An antibody Fv against the arsenical resistance repressor ArsD

The surface we are looking at was mostly helical, with hydrophobic side chains lying among polar and charged ones and a stretch of strand alongside. It belongs to ArsD, the arsenical resistance operon transcriptional repressor from Arthrobacter. Structures and outcomes here were all computed, so every verdict on binding is a prediction from a modeled interface.

The target sequence: MPAIRIYEDHADTGAGGPDTDQTLMDLADNVRHLQSLGADIVRYDLASEPAAFTQGEIVRMFMQHIGSKGLPLTTVDGITVGTGTYPNRQQLLTFAGLDKATQE

The starting antibody: VH: QVQLQESGPGLVQPSQSLSITCTVSGFLDPDSIDHWVRQSPGKGLEWLGVIAFGGFAFYNAAFISRLSISKDNSKSQVFFKMNSLQTNDTAIYFCVRVDFTEKFTTYWGQGTLVTVSA VL: DVLMTQTPLSLPVSLGDQASISCRSSQTLTDFFGDGSLEWYLQKPGQSPKLLIYKVGERASGVPDRFSGSGSGTDFTLKISRVEAADLGVYYCFQPLQDQATFGGGTKLEIK

A model of the two together, with the target as the first chain:
């Protein structure tokens, strides 16, 4: 399964609101669903898991050039596929290689 | 294969606004960030601002009151607008795309000369 | 603002010489994770700048190993072990930290 990693800053709620809260709830549900199908998805929060942000060159350079205000950052097998927005269900299915088998 | 092309007005009168469009080709990754940089004989390279894929932009404090950066990913274009130009804003303006896909690198356009003259 | 001061402003060399360019910052250039946050660019005559070094000492793809970056805190150095004609141009240090991103003033590497 492709390794999907989502790097987040939950402490940065100043850009959020009701729409951001719903987006994060949808993400949590979608991640749980795809994990139940065997997808390799891990979420990292900057405050809770800062060490995860130091282990990849791309994540480190993103943090140098943009910083936490540009999160979330999504990678698939270490390749950047999204910044600034959370992946939706269809995007996660595509990243995981499950989009034809799990369209419900 | 990645190419950036700046398209700007060339000549601008003092107090007018500057608009430059950066068109990116050969870059299929949907995710990137773009800087704007200018170069003048008296100041060398000068960083102006940066925009991320999600549309978050950060600006050099000296320019923040008159500069805006935006992008249209469906057209692979980044837009630069600066108000209230003066003659010391004469420079070559570059767009710069940062590539985060596998290994860090940057791609620069060839630049567009903007002359501010009465 | 972070001030970036490069020395010298002009560096005349003979081909084959070692060259050393200094960049000093008004603030420590350390990111949230403790890595140095400094890049080096070369602008050859008539060309756009190109990345040479990032994270103080990491060479970009295709950059020869005769280029090396070093330093920490506020003092950084780019060294060229054997200058070739293709290395002539203006060198800039750059720190990319968000809304404080700043270039140095440049160092022109030229033939004596």
């Amino acid at each position: 399964m492709p390794a999907i990693r989502i790097y987040e800053d939950h402490a940065d709620t100043g850009a959020g609101g009701p729409d951001t809260d719903q987006t994060l709830m949808d993400l949590a549900d979608n991640v749980r669903h795809l994990q139940s199908l065997g997808a390799d998805i891990v979420r990292y929060d900057l405050a809770s898991e800062p060490a995860a942000f130091t282990q990849g060159e791309i994540v480190r350079m993103f943090m140098q050039h943009i910083g936490s205000k540009g999160l979330p950052l999504t990678t698939v097998d270490g390749i950047t596929v999204g910044t600034g927005t959370y992946p939706n269900r269809q995007q996660l299915l595509t990243f995981a290689g499950l989009d034809k088998a799990t369209q419900e | 294969q990645v190419q950036l092309q700046e398209s700007g007005p060339g000549l601008v009168q003092p107090s007018q606004s500057l608009s430059i469009t950066c068109t990116v080709s050969g870059f299929l990754d949907p995710d990137s960030i773009d800087h704007w940089v200018r170069q003048s004989p008296g100041k060398g390279l000068e960083w102006l601002g940066v925009i991320a894929f999600g549309g978050f932009a950060f600006y050099n404090a000296a320019f923040i009151s008159r500069l805006s950066i935006s992008k249209d990913n469906s057209k692979s274009q980044v837009f630069f607008k600066m108000n209230s130009l003066q003659t010391n804003d004469t420079a070559i303006y570059f767009c710069v795309r940062v590539d985060f896909t596998e290994k860090f690198t940057t791609y620069w356009g060839q630049g567009t000369l903007v002359t501010v003259s009465a | 603002d972070v001030l970036m001061t490069q020395t010298p402003l002009s560096l005349p060399v003979s081909l084959g010489d070692q060259a050393s360019i200094s960049c000093r910052s008004s603030q420590t250039l350390t990111d949230f994770f403790g890595d140095g946050s400094l890049e080096w660019y070369l602008q050859k005559p008539g060309q756009s700048p190109k990345l040479l070094i990032y994270k103080v000492g990491e060479r970009a793809s295709g950059v020869p190993d005769r280029f090396s970056g070093s330093g920490s805190g506020t003092d950084f150095t780019l060294k060229i072990s054997r200058v070739e004609a293709a290395d002539l141009g203006v060198y800039y240090c750059f720190q990319p930290l968000q809304d404080q991103a700043t270039f140095g003033g440049g160092t022109k590497l030229e033939i004596k």

HC and LC mark the antibody's heavy and light chain residues, numbered sequentially along each chain; unmarked residues are the target's. At the start, HC Phe100 rested on Ile58, Met61 and Phe62, HC His35 hydrogen bonded to His65, and LC Asp35 formed a salt bridge with Arg60. This design was our first lead.

We began with HC Phe104 to Gln, in the third heavy loop, and predicted affinity was similar to the current lead's. The ring had packed against Met61 and His65. Glutamine hydrogen bonded to His65 instead, while LC Glu39 lost its bond to that histidine. The gains and losses may have cancelled, and the lead stayed.

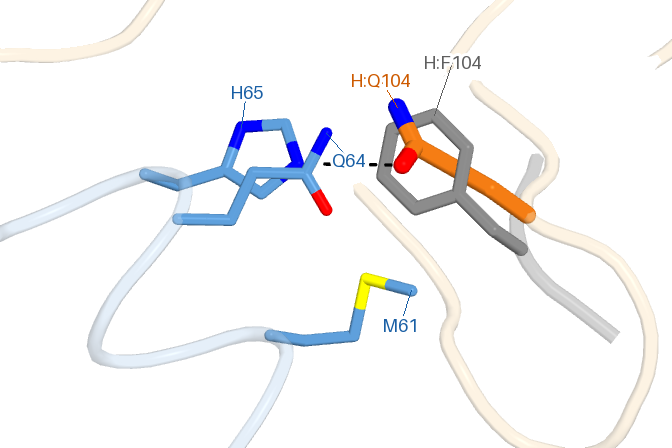
HC Phe104 to Gln near Met61, Gln64 and His65, with the old side chain gray, the new one orange and target residues blue. In every panel, a dashed line is a polar contact in that particular model; the discussion ignores those that don't recur across predictions.

What LC Phe32 to Leu did, basically, was boost predicted binding. Neither side chain at this position in the first light loop held a steady contact with the target. HC Phe100 gained packing against His65, so the benefit may have been indirect. This candidate became the current lead.

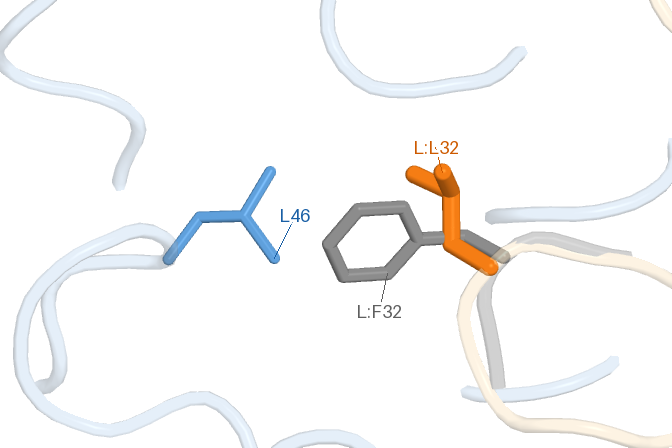
LC Phe32 to Leu, with the target's Leu46.

With HC Glu102 to Arg, LC Asp35 to Arg and LC Pro96 to Arg applied together, the predicted interaction weakened drastically. HC Glu102 had grazed Ile58 and Ile79, LC Asp35 had paired with Arg60, and LC Pro96 had packed on Gln64 and His65. The candidate could not be placed reliably on the target. Facing Arg60 with another positive charge was a plausible cause, though no replacement was isolated. We kept the lead.

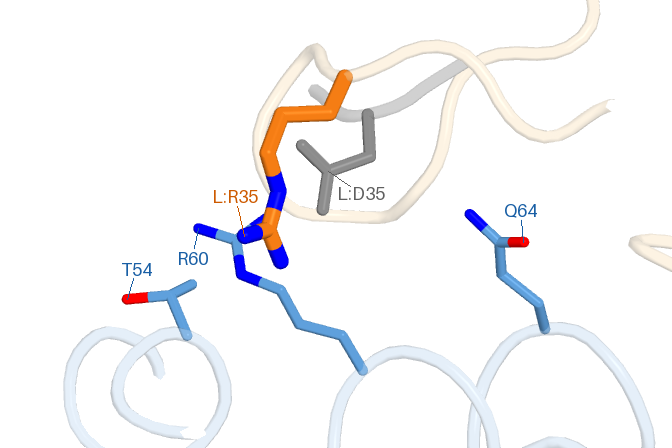
LC Asp35 to Arg, laid onto the earlier pose near Thr54, Arg60 and Gln64.

Modeling suggested that, upon HC Ile33 to Val and HC Phe104 to Leu, the binder lost a great deal of affinity. HC Ile33, in the first heavy loop, had touched Phe62 and Ile66, and HC Phe104 had covered Met61 and His65. Both replacements trimmed hydrophobic side chains, but with no trustworthy pose there were no new contacts to explain the drop. The pair was discarded.

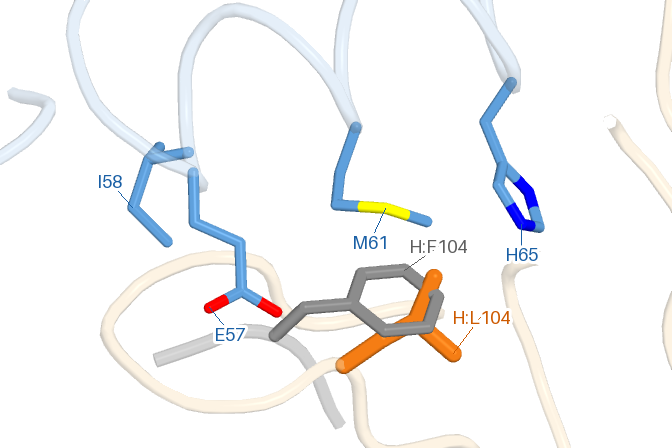
HC Phe104 to Leu near Glu57, Ile58, Met61 and His65.

Relative to the current lead, HC Phe58 to Asn made the predicted interaction stronger. In the second heavy loop, the ring had leaned on Lys69, whereas asparagine made no steady contact. HC Val50 and HC Phe56, however, gained packing against Ile66. Perhaps the smaller side chain let its neighbors settle onto that hydrophobic residue. We carried it forward.

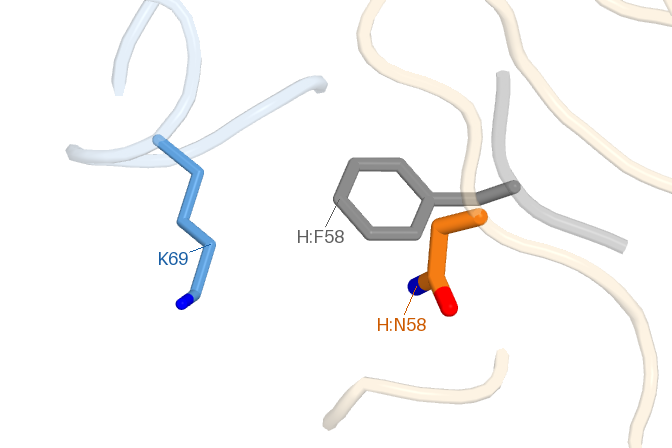
HC Phe58 to Asn, with the target's Lys69.

Here was the call for HC Phe56 to Tyr with HC Glu102 to Val: predicted binding was flat. Tyrosine packed on Ile66 and Lys69 just as phenylalanine had, and valine touched Ile79 as glutamate had. Neither the added hydroxyl nor the lost charge seemed to matter much, and the lead was unchanged.

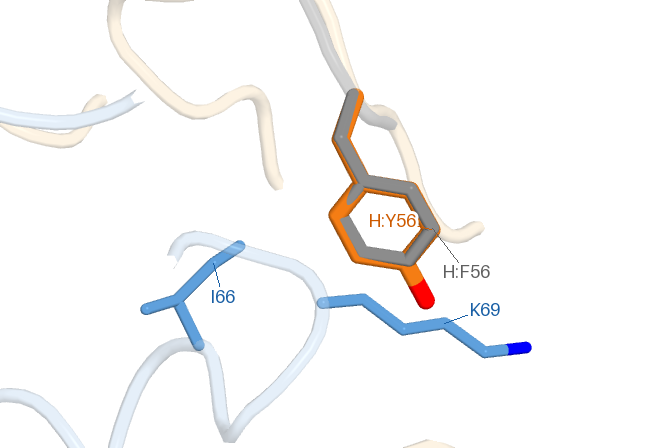
HC Phe56 to Tyr beside Ile66 and Lys69.

The next candidate, HC Phe100 to Tyr, had lower predicted affinity than the current lead. The ring, in the third heavy loop, still packed on Ile58 and Phe62, but both this residue and HC Thr101 lost their backbone hydrogen bonds to Thr80. A hydroxyl may have been awkward to accommodate in such a hydrophobic spot. Phenylalanine stayed.

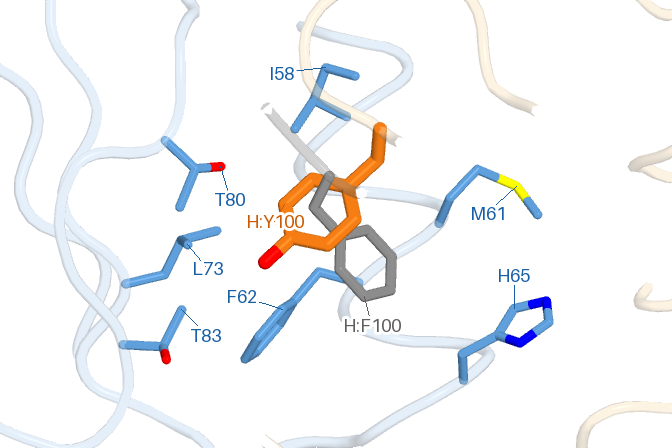
HC Phe100 to Tyr among Ile58, Met61, Phe62, His65 and Thr80.

What HC Thr101 to Leu and LC Asp35 to Glu did together was reduce predicted binding. Leucine packed on Ile79, but the backbone hydrogen bond that threonine had made with Thr80 was gone. The longer glutamate preserved the salt bridge to Arg60. That pointed tentatively toward the heavy chain replacement, though the two were never separated. Neither was kept.

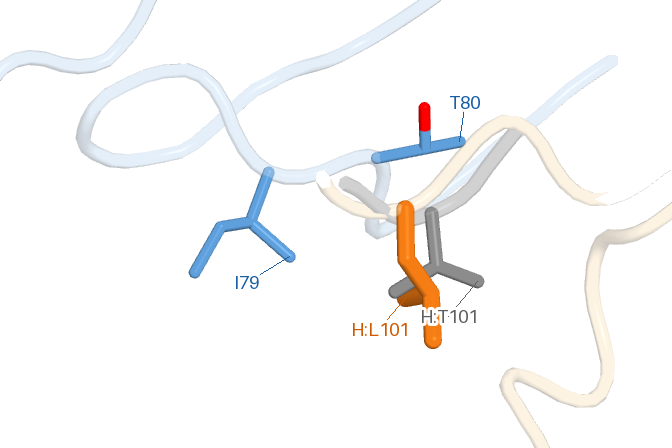
HC Thr101 to Leu beside Ile79 and Thr80.

When LC Leu32 to Arg and LC Gln98 to Glu were applied, contact with the target was predicted to strengthen. Neither old residue had a steady contact in the current lead. Arginine now packed on Leu46, presumably using its long hydrocarbon stem, while glutamate, in the third light loop, only brushed Gln64. LC Ser37 lost a hydrogen bond to Gln64. The credit could not be divided, and both replacements went forward.

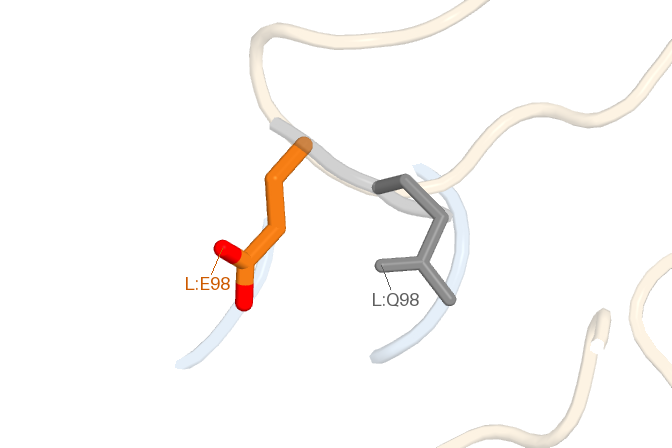
LC Gln98 to Glu, with the old binder laid onto the new pose and no target residue close enough to draw.

Upon HC Ile33 to Val, LC Pro96 to Ile and LC Asp99 to Gly, modeling suggested that the binder gained affinity. Valine packed on His65 and Ile66, where its predecessor had touched Phe62 and Ile66. LC Ile96 kept proline's contact with His65 but left Gln64. LC Gly99 made a backbone hydrogen bond to Gln64 where aspartate had made no steady contact, perhaps helped by glycine's flexibility.

The heavy loops also traded roles: HC Phe100 and HC Thr101 released Thr80, while HC Pro30 packed against it and HC Asp31 bonded to its backbone. The three replacements together gave us a new lead.

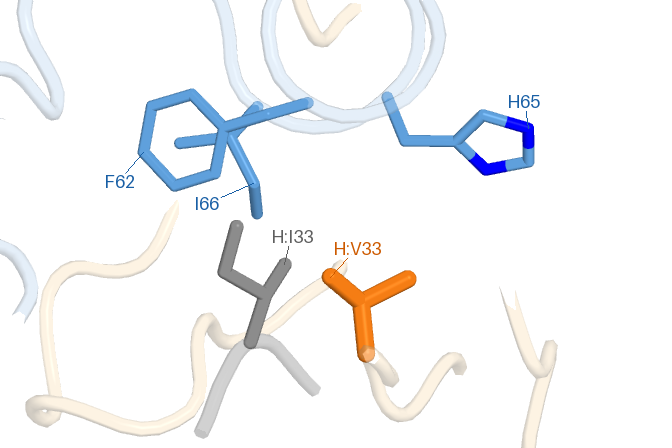
HC Ile33 to Val near Phe62, His65 and Ile66.

Relative to the current lead, HC Thr101 to Gly with HC Phe104 to Leu made the predicted interaction neither stronger nor weaker. Glycine, like threonine, scarcely reached the target, and leucine took over the ring's packing on Met61. The lead stood. Notice that this candidate contained both HC Val33 and HC Leu104, the pair that had fared so poorly before, so their effect apparently depended on the surrounding sequence.

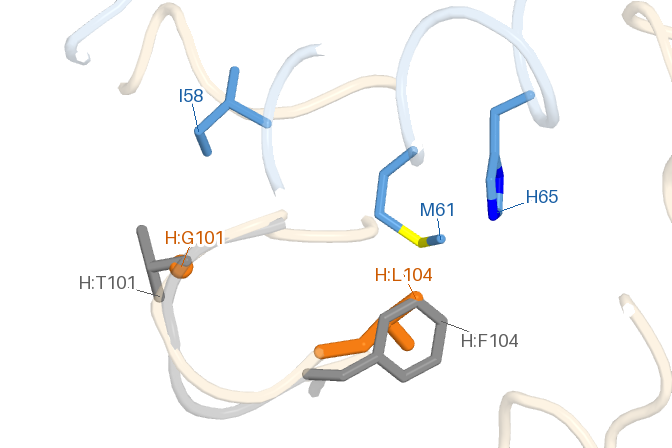
HC Phe104 to Leu and HC Thr101 to Gly near Ile58, Met61 and His65.

For HC Phe53 to Leu, the call was that predicted binding stayed flat. The ring, in the second heavy loop, had only skimmed Thr83, and leucine lightly touched Thr80 and Thr83. There was probably little to lose at so peripheral a position. We stayed with the current lead.

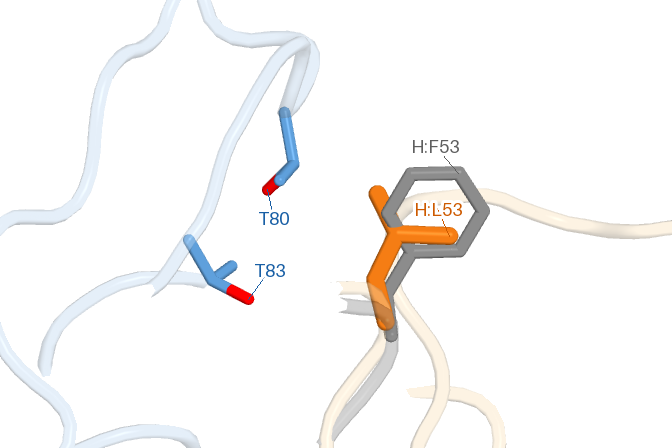
HC Phe53 to Leu beside Thr80 and Thr83.

The candidate with HC Phe56 to Thr and HC Phe100 to Tyr showed lower predicted affinity. Threonine kept the contacts with Lys69 and Gly70 but no longer reached Ile66. Tyrosine kept Met61 and picked up Ile58, yet left Phe62 and His65. The first light loop also lost packing on Leu46 and Gln64. Either replacement could have contributed, and both were dropped.

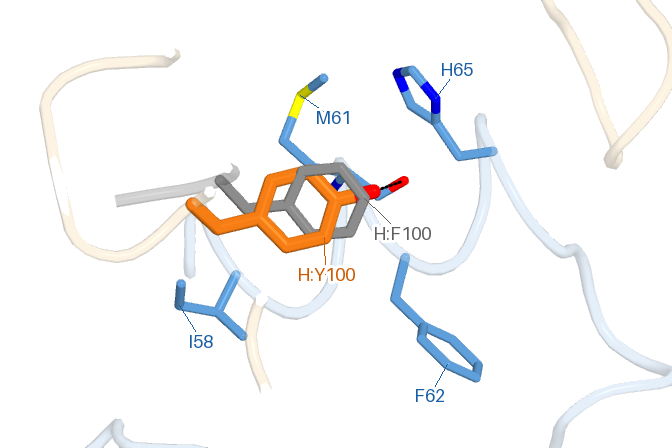
HC Phe100 to Tyr, with Ile58, Met61, Phe62 and His65.

What HC Phe100 to Tyr did on its own, in this same lead, was reduce predicted binding. Tyrosine held Met61 and His65 and even hydrogen bonded to the backbone of Met61, but it lost Phe62, and LC Phe33 lost Leu46. Here a new hydrogen bond apparently did not repay the disturbed packing. Again we kept phenylalanine.

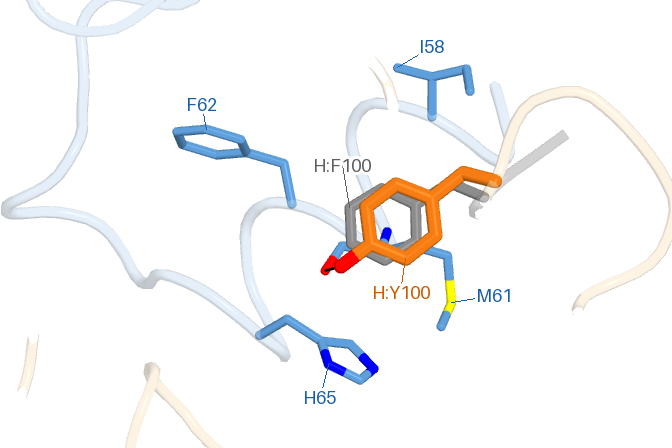
HC Phe100 to Tyr, shown against Ile58, Met61, Phe62 and His65.

When HC Asp31 to Asn and HC Thr101 to Gly were applied, modeled binding persisted essentially unchanged. Asparagine retained aspartate's packing on Ile58 and hydrogen bonds to Thr80, and added one to the backbone of Gly78. Glycine grazed Ile58 as threonine had, while HC Phe100 lost Phe62. Hydrogen bonding seemed to matter more than charge at HC position 31. The lead held.

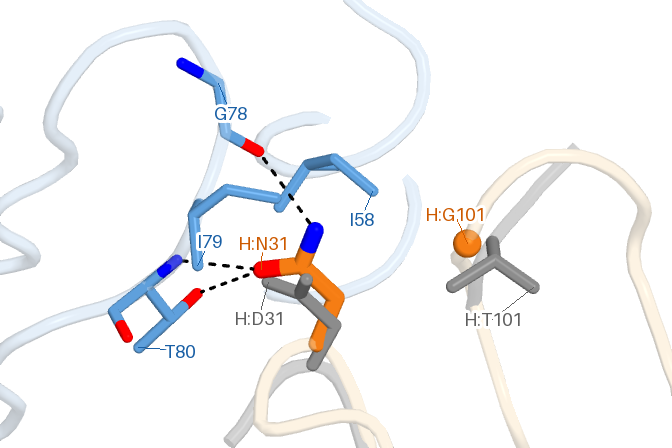
HC Asp31 to Asn and HC Thr101 to Gly near Ile58, Gly78, Ile79 and Thr80.

The best design overall therefore carried HC Ile33 to Val, HC Phe58 to Asn, LC Phe32 to Arg by way of leucine, LC Pro96 to Ile, LC Gln98 to Glu and LC Asp99 to Gly. It was predicted to bind far better than the start, with a confidently modeled interface.

Its sequence: VH: QVQLQESGPGLVQPSQSLSITCTVSGFLDPDSVDHWVRQSPGKGLEWLGVIAFGGFANYNAAFISRLSISKDNSKSQVFFKMNSLQTNDTAIYFCVRVDFTEKFTTYWGQGTLVTVSA VL: DVLMTQTPLSLPVSLGDQASISCRSSQTLTDRFGDGSLEWYLQKPGQSPKLLIYKVGERASGVPDRFSGSGSGTDFTLKISRVEAADLGVYYCFQILEGQATFGGGTKLEIK

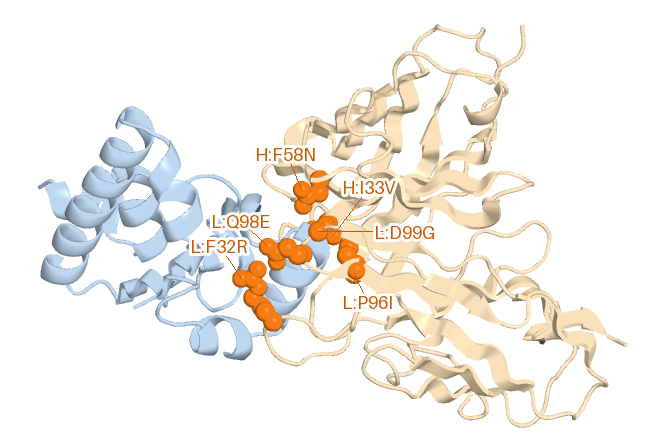
The whole final complex, with the target pale blue, the binder pale orange and side chains that differ from the start as orange spheres.

So what did this target want? The predictions favored hydrophobic cover for its helical face: phenylalanine at HC 100 against Met61, Phe62 and His65, small nonpolar residues at HC 33, 50 and 52 around Ile66, and an aromatic ring at HC 56. LC Phe33 covered Leu46, Phe53, Thr54 and Met63, although it was never varied.

Around that core, the favored design supplied polar partners: HC His35 for His65, an acid at LC 35 for Arg60, LC Lys55 for Glu57, and aspartate or asparagine at HC 31 for Thr80. HC Asn58 bonded to the backbone of Ile66, LC Glu98 to Ser68, and the backbones of LC Glu98 and LC Gly99 to Gln64. HC 53 and 104 tolerated leucine in the later designs.

The predictions argued most consistently against tyrosine at HC 100. Less certainly, since these came in combinations, they discouraged a positive charge facing Arg60, leucine at HC 101 and threonine at HC 56.